The target is a YlxR domain-containing protein from Corynebacterium, possibly just one domain of it.

Target sequence: MSERLRLRTCIATRRRLPDTDLLRVVIDRDDPHGRRLVADPQRRLPGRGAWISPTLSALELAERKRAFKRALRTSAPVDTGQVRQYLEAQSGQVTKAEDTALDSYKPELQRKTEH

Starting nanobody, numbered sequentially along the chain: QVQLVESGGGLVQAGGSLRLSCAASGSIFEAYVVGWYRQAPGKQRDFLAVISVQGGTKYADSVKGRFTISRDNAKNTAYLQMNSLKVEDTAVYYCAARTIINPDRAYWGQGTQVTVSS

Predicted complex (target, then binder):
Amino acid sequence: MSERLRLRTCIATRRRLPDTDLLRVVIDRDDPHGRRLVADPQRRLPGRGAWISPTLSALELAERKRAFKRALRTSAPVDTGQVRQYLEAQSGQVTKAEDTALDSYKPELQRKTEH
Amino acid sequence: QVQLVESGGGLVQAGGSLRLSCAASGSIFEAYVVGWYRQAPGKQRDFLAVISVQGGTKYADSVKGRFTISRDNAKNTAYLQMNSLKVEDTAVYYCAARTIINPDRAYWGQGTQVTVSS
């Protein structure tokens, strides 16, 4: 039995990557104007998602290409401020790099994951 | 998913220098936090250095001032410059990469041997 690899396309760079390596972005359901985008790193929020590499450069490229409007099928101008704030807070972090006891990524164990 | 290959290891005399490379393929390298680690026989794996997506660095105290981590995103490669090598630096050296969105999942290379002779 082969494990299913869930690939998504980054809307900015157009590279296909495992969904665990991309940031999902959705329209905030609580925004009454339907324009605010929110980062969904745990892939749990409802609605149509757009996927980007988790870097400020990919966010900026997606903004320049107006890729979020196409991927999210919205005509409204989008507000990427929360996504930028999320990425800025995360981009300088090196959390977990000093923890050498973690073994959460052995290829054999990861390949058992389905869908 | 990212695949990593370390190179640049070998035999060097104490006081010498080596530069290790960690070449990445299969994924977008610029999105990864990259770290260097080592493991000597019979010892636990030690953290050495890490470089963030934005290029910020952090070092273990034992190598600070002697080792320098860097990255070249255009070449999909991270480096560890090791100067003033000591016999106790003898180990297998590993790189590992993880994204900021899934920090518990690191992808490891196979390792490269560094042997420092007195």

All structures and binding effects here are predictions from evaluating computer-built interfaces, not measurements.

What does asparagine in place of the binder's Ser27, in CDR1, do?

Prediction: The modelled interaction is essentially unchanged. Serine grazes target Leu17 and Asp21, while asparagine rests against Leu17, with no evident benefit. The starting design remains the running best.

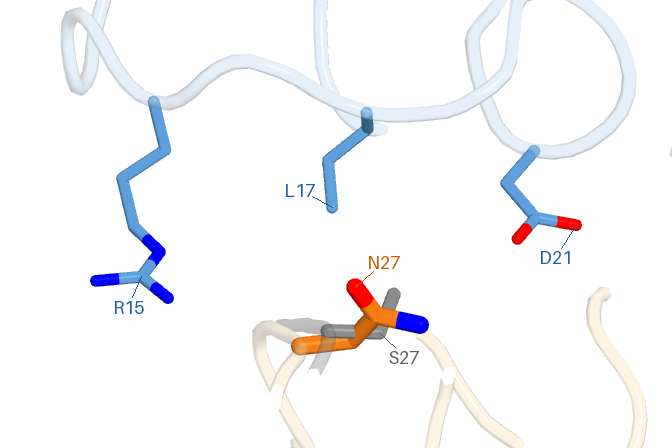
Asparagine in place of Ser27 near target Arg15, Leu17 and Asp21, with the old side chain gray, the new one orange and target residues blue. Each close-up shows one of several predicted models, with close polar atoms joined by dashes; some don't hold up in repeat predictions, and the text doesn't count them.

How do alanine in place of Ser52 and leucine in place of Gln54, both in the binder's CDR2, fare?

Prediction: Predicted affinity rises, and the pair becomes the running best. Serine lay against target Gly92, whereas alanine lightly brushes the stretch from Ser91 to Val94. Leucine keeps glutamine's contact with target Ser91 and adds a hydrogen bond between their backbones. Less polar side chains may let the loop settle better, though neither mutation can be credited alone.

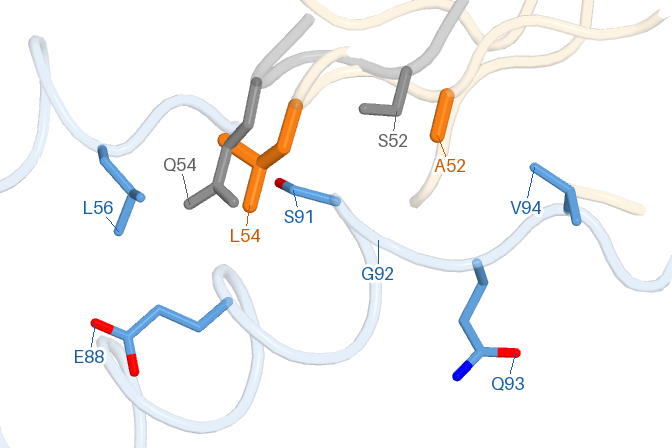
Alanine in place of Ser52 and leucine in place of Gln54, near target Ser91 to Val94.

What about phenylalanine in place of the binder's new Leu54?

Prediction: Predicted affinity falls sharply, so leucine stays. Leucine touches and backbone-bonds to target Ser91, but the variant cannot be placed reliably. A rigid ring may be too bulky beside this target helix.

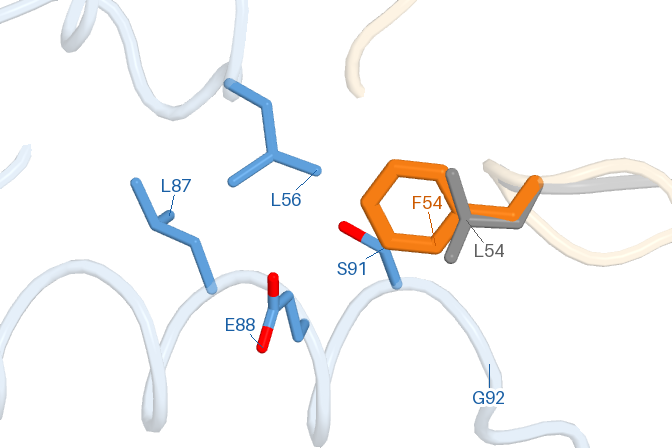
Phenylalanine in place of Leu54, laid onto the earlier design's pose near target Glu88, Ser91 and Gly92.

What follows from glutamine in place of Arg98 and serine in place of Arg105, in the binder's CDR3?

Prediction: The pair badly underperforms in silico and is dropped. Arg98 lies against target Lys96 and Thr100, and glutamine retains only its hydrogen bond to Thr100. Binder position 105 makes no lasting contact either way. Arg98's packing may outweigh its repulsion with Lys96, although removing both positive charges could also matter.

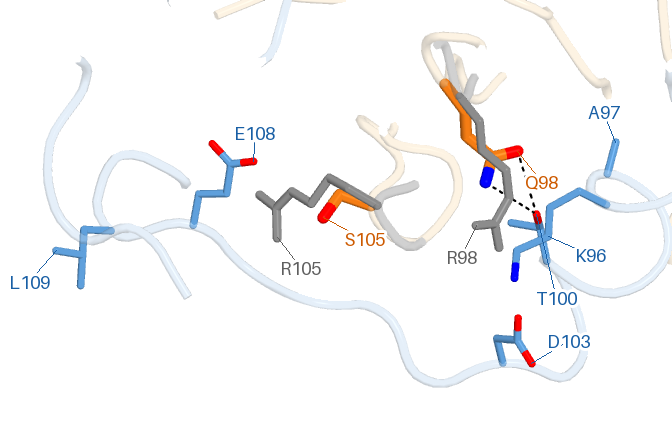
Glutamine in place of Arg98 and serine in place of Arg105, with target Lys96, Thr100 and Asp103.

How does the binder respond to alanine in place of Val53, in CDR2?

Prediction: This mutation is predicted to boost binding and joins the running best. Both residues touch and backbone-bond to target Ser91. Binder Ile100 now reaches Ser91 too, while binder Ile101 leaves target Asp21. The smaller side chain may let the loops fit more closely around Ser91.

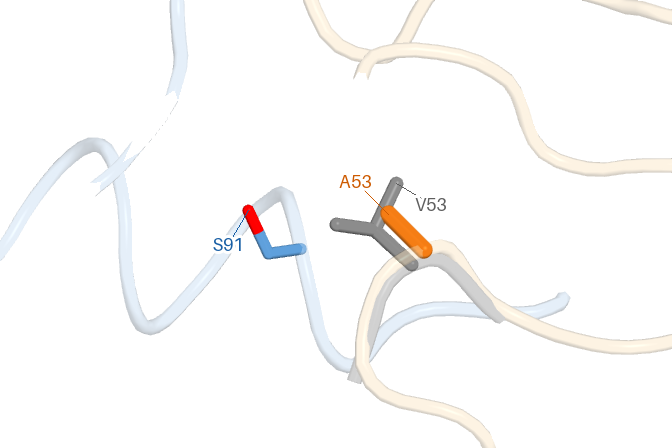
Alanine in place of Val53, beside target Ser91.

What happens with glutamine in place of Ala53 and valine in place of Lys58, in the binder's CDR2?

Prediction: The modelled interaction gets much weaker, and neither is kept. Glutamine trades the contacts with target Ser91 for a hydrogen bond to the backbone of target Pro54. Valine touches target Val94 but forfeits lysine's salt bridge to target Glu98, and the binder repositions. Either loss could be responsible.

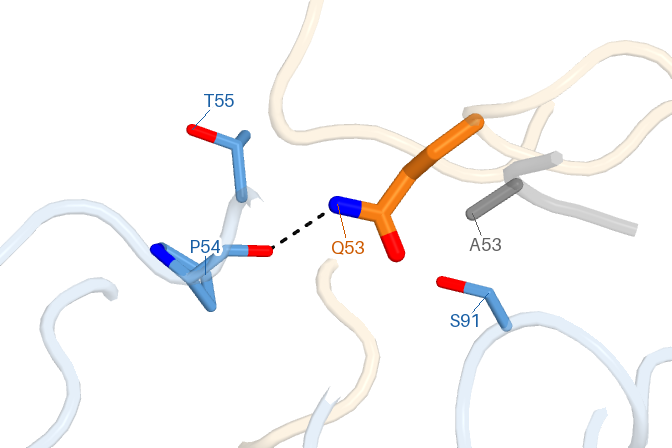
Glutamine in place of Ala53, near target Pro54, Thr55 and Ser91.

And arginine in place of the binder's Gly56 (CDR2), with tyrosine in place of its Ala96 (CDR3)?

Prediction: This step is inferior by the score and is set aside. Arginine leans on target Val94, which glycine only skimmed. Alanine grazed target Thr100, whereas tyrosine meets target Lys96 and Ala97 and hydrogen-bonds to the nearby backbone. The added bulk may displace the binder, whose framework Tyr37 and Arg45 lose contact with target Ala101.

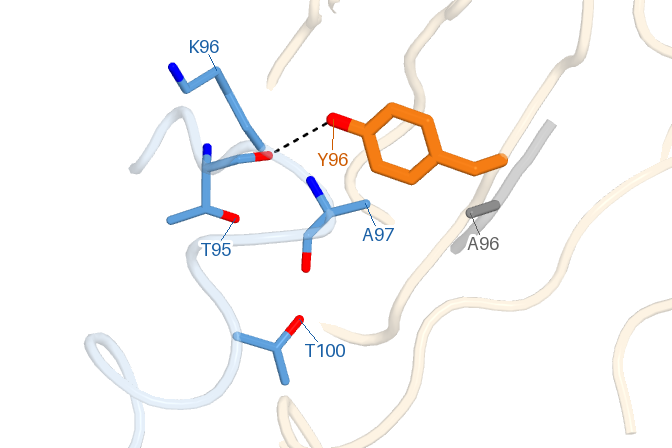
Tyrosine in place of Ala96, near target Thr95, Lys96, Ala97 and Thr100.

What comes of asparagine in place of Ala52 and glycine in place of Lys58, in the binder's CDR2?

Prediction: They are predicted to diminish binding greatly and are discarded. Asparagine keeps alanine's contact with target Gly92 and adds backbone-directed hydrogen bonds to Gly92 and Gln93. Glycine gives up the salt bridge to target Glu98, and the binder moves. Both steps that remove Lys58 fare poorly, suggesting that its charge matters, though neither isolates it.

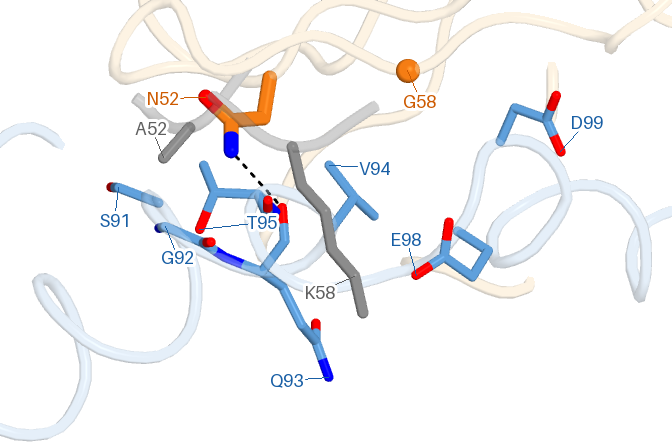
Asparagine in place of Ala52 and glycine in place of Lys58, near target Gly92, Gln93 and Glu98.

What is the effect of asparagine in place of the binder's Ile100, in CDR3?

Prediction: Predicted affinity falls steeply, so isoleucine stays. It nestles against target Pro54, Gln90 and Ser91, while asparagine yields no dependable placement. This spot probably needs a hydrophobic side chain, since burying an amide is costly without hydrogen-bond partners.

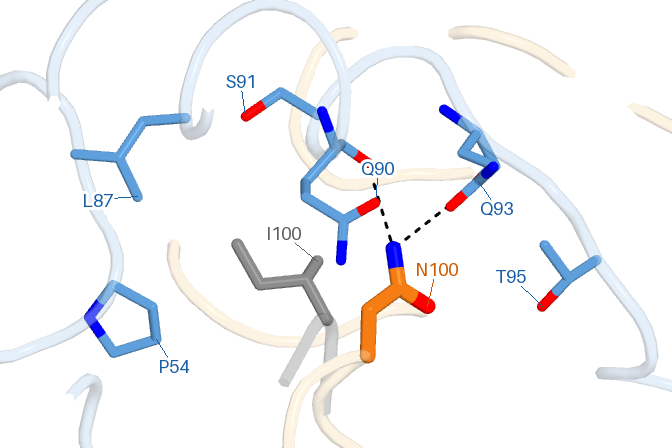
Asparagine in place of Ile100, near target Pro54, Gln90 and Ser91.

How about leucine in place of Pro103 and tyrosine in place of Asp104, in the binder's CDR3?

Prediction: The pair performs about level in silico and is not adopted. Proline grazes target Lys96, and leucine grazes target Gln90 and Thr100. As the binder reseats, tyrosine exchanges aspartate's salt bridge to Lys96 for packing and a backbone hydrogen bond with target Leu102. These changes may offset each other.

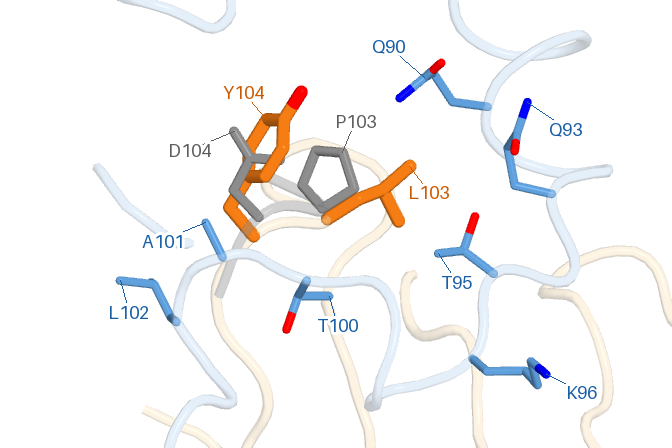
Leucine in place of Pro103 and tyrosine in place of Asp104, near target Lys96, Thr100 and Leu102.

What do leucine in place of the binder's Tyr32 (CDR1) and glycine in place of its Leu54 (CDR2) do?

Prediction: The modelled interaction gets weaker, leaving the running best as it is. Leu32 loses tyrosine's faint contact with target Asp21. Glycine keeps the backbone bond to target Ser91 but has no side chain to rest there, and the binder's position changes. Lost packing or a floppier loop could contribute.

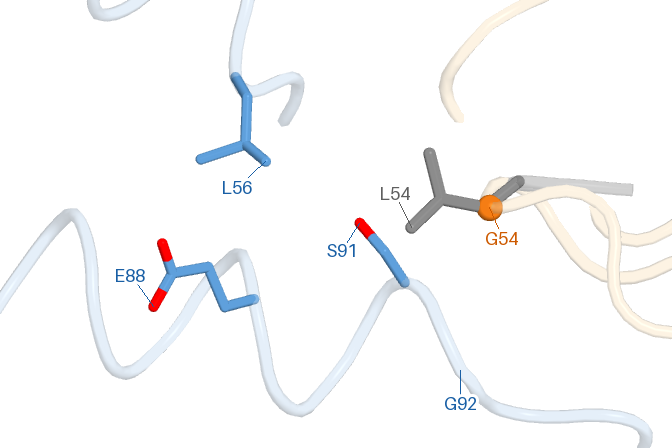
Glycine in place of Leu54, near target Glu88, Ser91 and Gly92.

What about isoleucine in place of the binder's Val33 (CDR1) and leucine in place of its Thr99 (CDR3)?

Prediction: Together they outperform the running best in silico and are carried forward. Valine only brushed target Gln93 and Val94, while isoleucine sits firmly against Gln93. Leucine reaches target Asp21, which threonine did not consistently touch. The longer side chains probably fill gaps, though their separate shares are unknown.

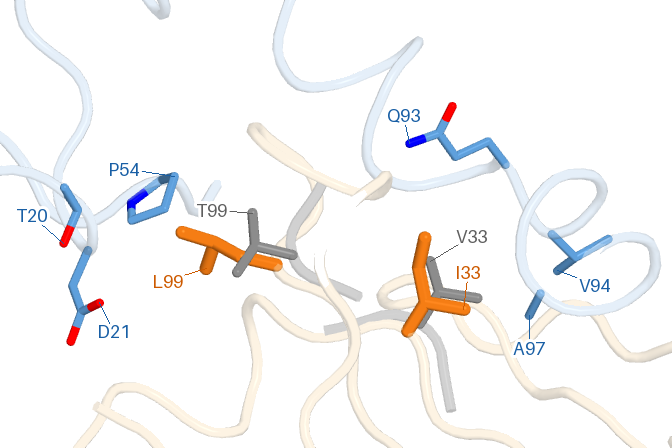
Isoleucine in place of Val33 and leucine in place of Thr99, near target Asp21, Gln93 and Val94.

How does phenylalanine in place of the binder's Ile33 compare?

Prediction: Predicted affinity holds about steady, and isoleucine is retained. The ring extends contact from target Gln93 to Val94, Thr95 and Ala97. There seems to be room for it, but touching more residues brings no clear gain.

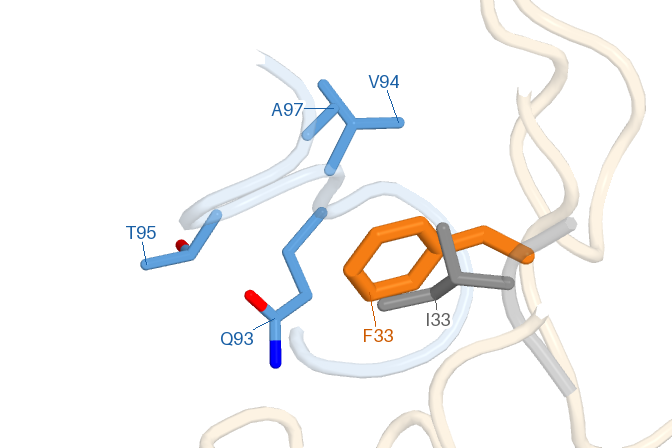
Phenylalanine in place of Ile33, near target Gln93, Val94, Thr95 and Ala97.

And asparagine in place of the binder's Ile33, with glutamate in place of its Ala106 in CDR3?

Prediction: This step is far inferior by the score and is rejected. Asparagine swaps packing against target Gln93 for hydrogen bonds to its backbone and to target Glu98. Glutamate, like alanine, finds no stable partner. The binder moves, and its Tyr37 loses a hydrogen bond to the backbone of target Ala97. Either the new polarity or the added charge may be unfavorable.

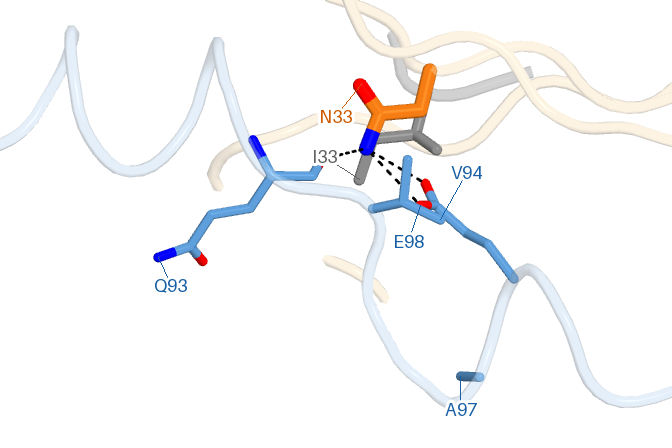
Asparagine in place of Ile33, near target Gln93 and Glu98.

What happens with phenylalanine in place of the binder's Ala31, in CDR1?

Prediction: The mutation is predicted to diminish binding severely, so alanine remains. Its methyl group sits against target Pro54, whereas the variant has no trustworthy bound arrangement. The space is probably too tight for a ring.

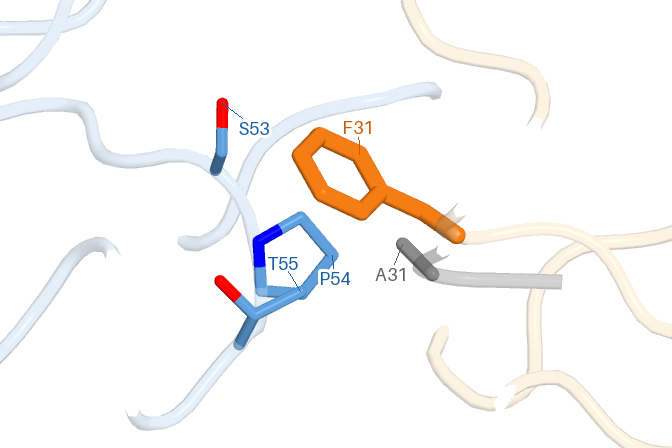
Phenylalanine in place of Ala31, near target Ser53, Pro54 and Thr55.

What does glutamine in place of the binder's Ala106 do on its own?

Prediction: Predicted affinity falls, and alanine is kept. Alanine stays clear of the target, while glutamine skims target Ala97, Glu98 and Thr100. These contacts do not explain the decline, but it suggests that glutamate here may also have contributed to the earlier loss.

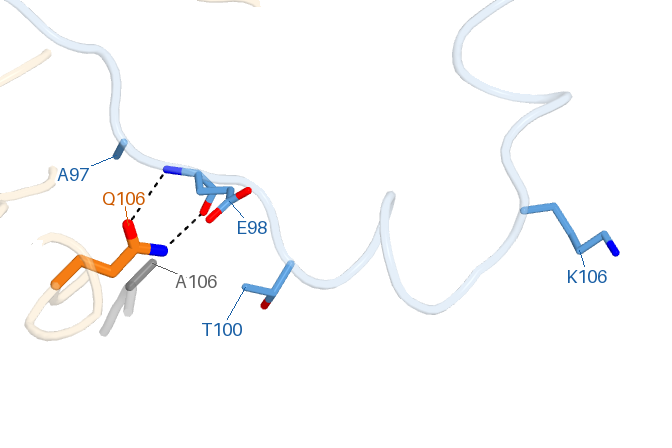
Glutamine in place of Ala106, near target Ala97, Glu98 and Thr100.

How do tyrosine in place of the binder's Glu30 (CDR1) and tryptophan in place of its Tyr107 (CDR3) fare?

Prediction: The design underperforms by a wide margin in silico and is abandoned. Glu30 touches target Thr55 and hydrogen-bonds to target Ser57, while Tyr107 has no persistent contact. The variant's placement is too uncertain to interpret, so losing that bond is only one possible cause.

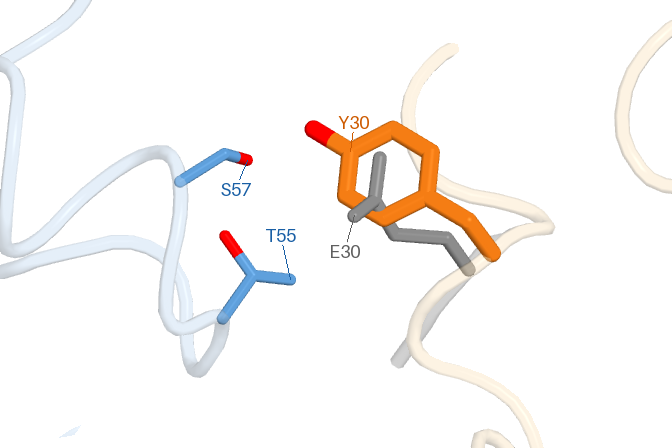
Tyrosine in place of Glu30, near target Thr55 and Ser57.

What about alanine in place of the binder's Leu54, with isoleucine in place of its Pro103?

Prediction: The modelled interaction is about as strong as before, and the running best stands. Alanine preserves both the packing and the backbone bond with target Ser91, suggesting that leucine's full length is unnecessary. Isoleucine firms up proline's light contact with target Lys96, without a net gain.

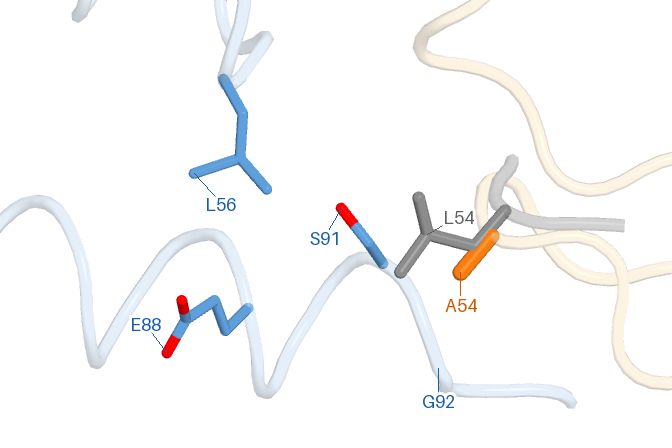
Alanine in place of Leu54, near target Glu88, Ser91 and Gly92.

The overall best design has isoleucine in place of Val33, alanine in place of Ser52 and of Val53, leucine in place of Gln54 and leucine in place of Thr99. It is far superior to the start by the score, and its interface is predicted with confidence.

Final sequence: QVQLVESGGGLVQAGGSLRLSCAASGSIFEAYIVGWYRQAPGKQRDFLAVIAALGGTKYADSVKGRFTISRDNAKNTAYLQMNSLKVEDTAVYYCAARLIINPDRAYWGQGTQVTVSS

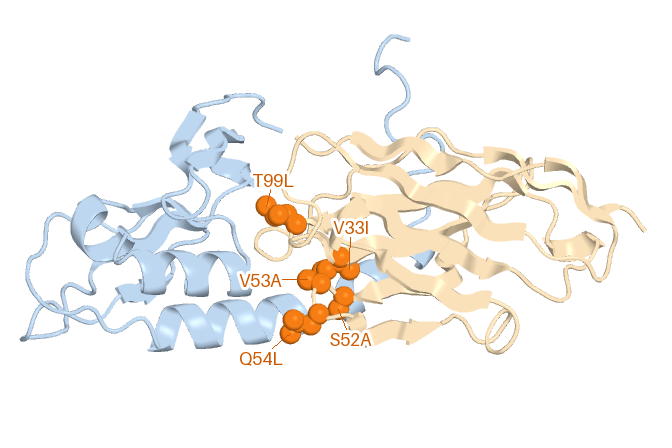
The final complex, with the target pale blue, the binder pale orange and side chains that differ from the start as orange spheres.

On this target, the predictions favor a close, largely nonpolar fit around Pro54 and the stretch from Gln90 to Val94. That means alanine at binder positions 31, 52 and 53, leucine or perhaps alanine at 54, and hydrophobic side chains at 33 and 100, with Leu99 reaching target Asp21. They also favor keeping binder Lys58 paired with target Glu98, Arg98 against target Lys96 and Glu30 bonded to target Ser57, although each was changed only alongside another mutation. They disfavor phenylalanine at binder positions 31 and 54, asparagine at 100 and glutamine at 106, and they give little reward to new hydrogen bonds that come with moving the binder out of its established position.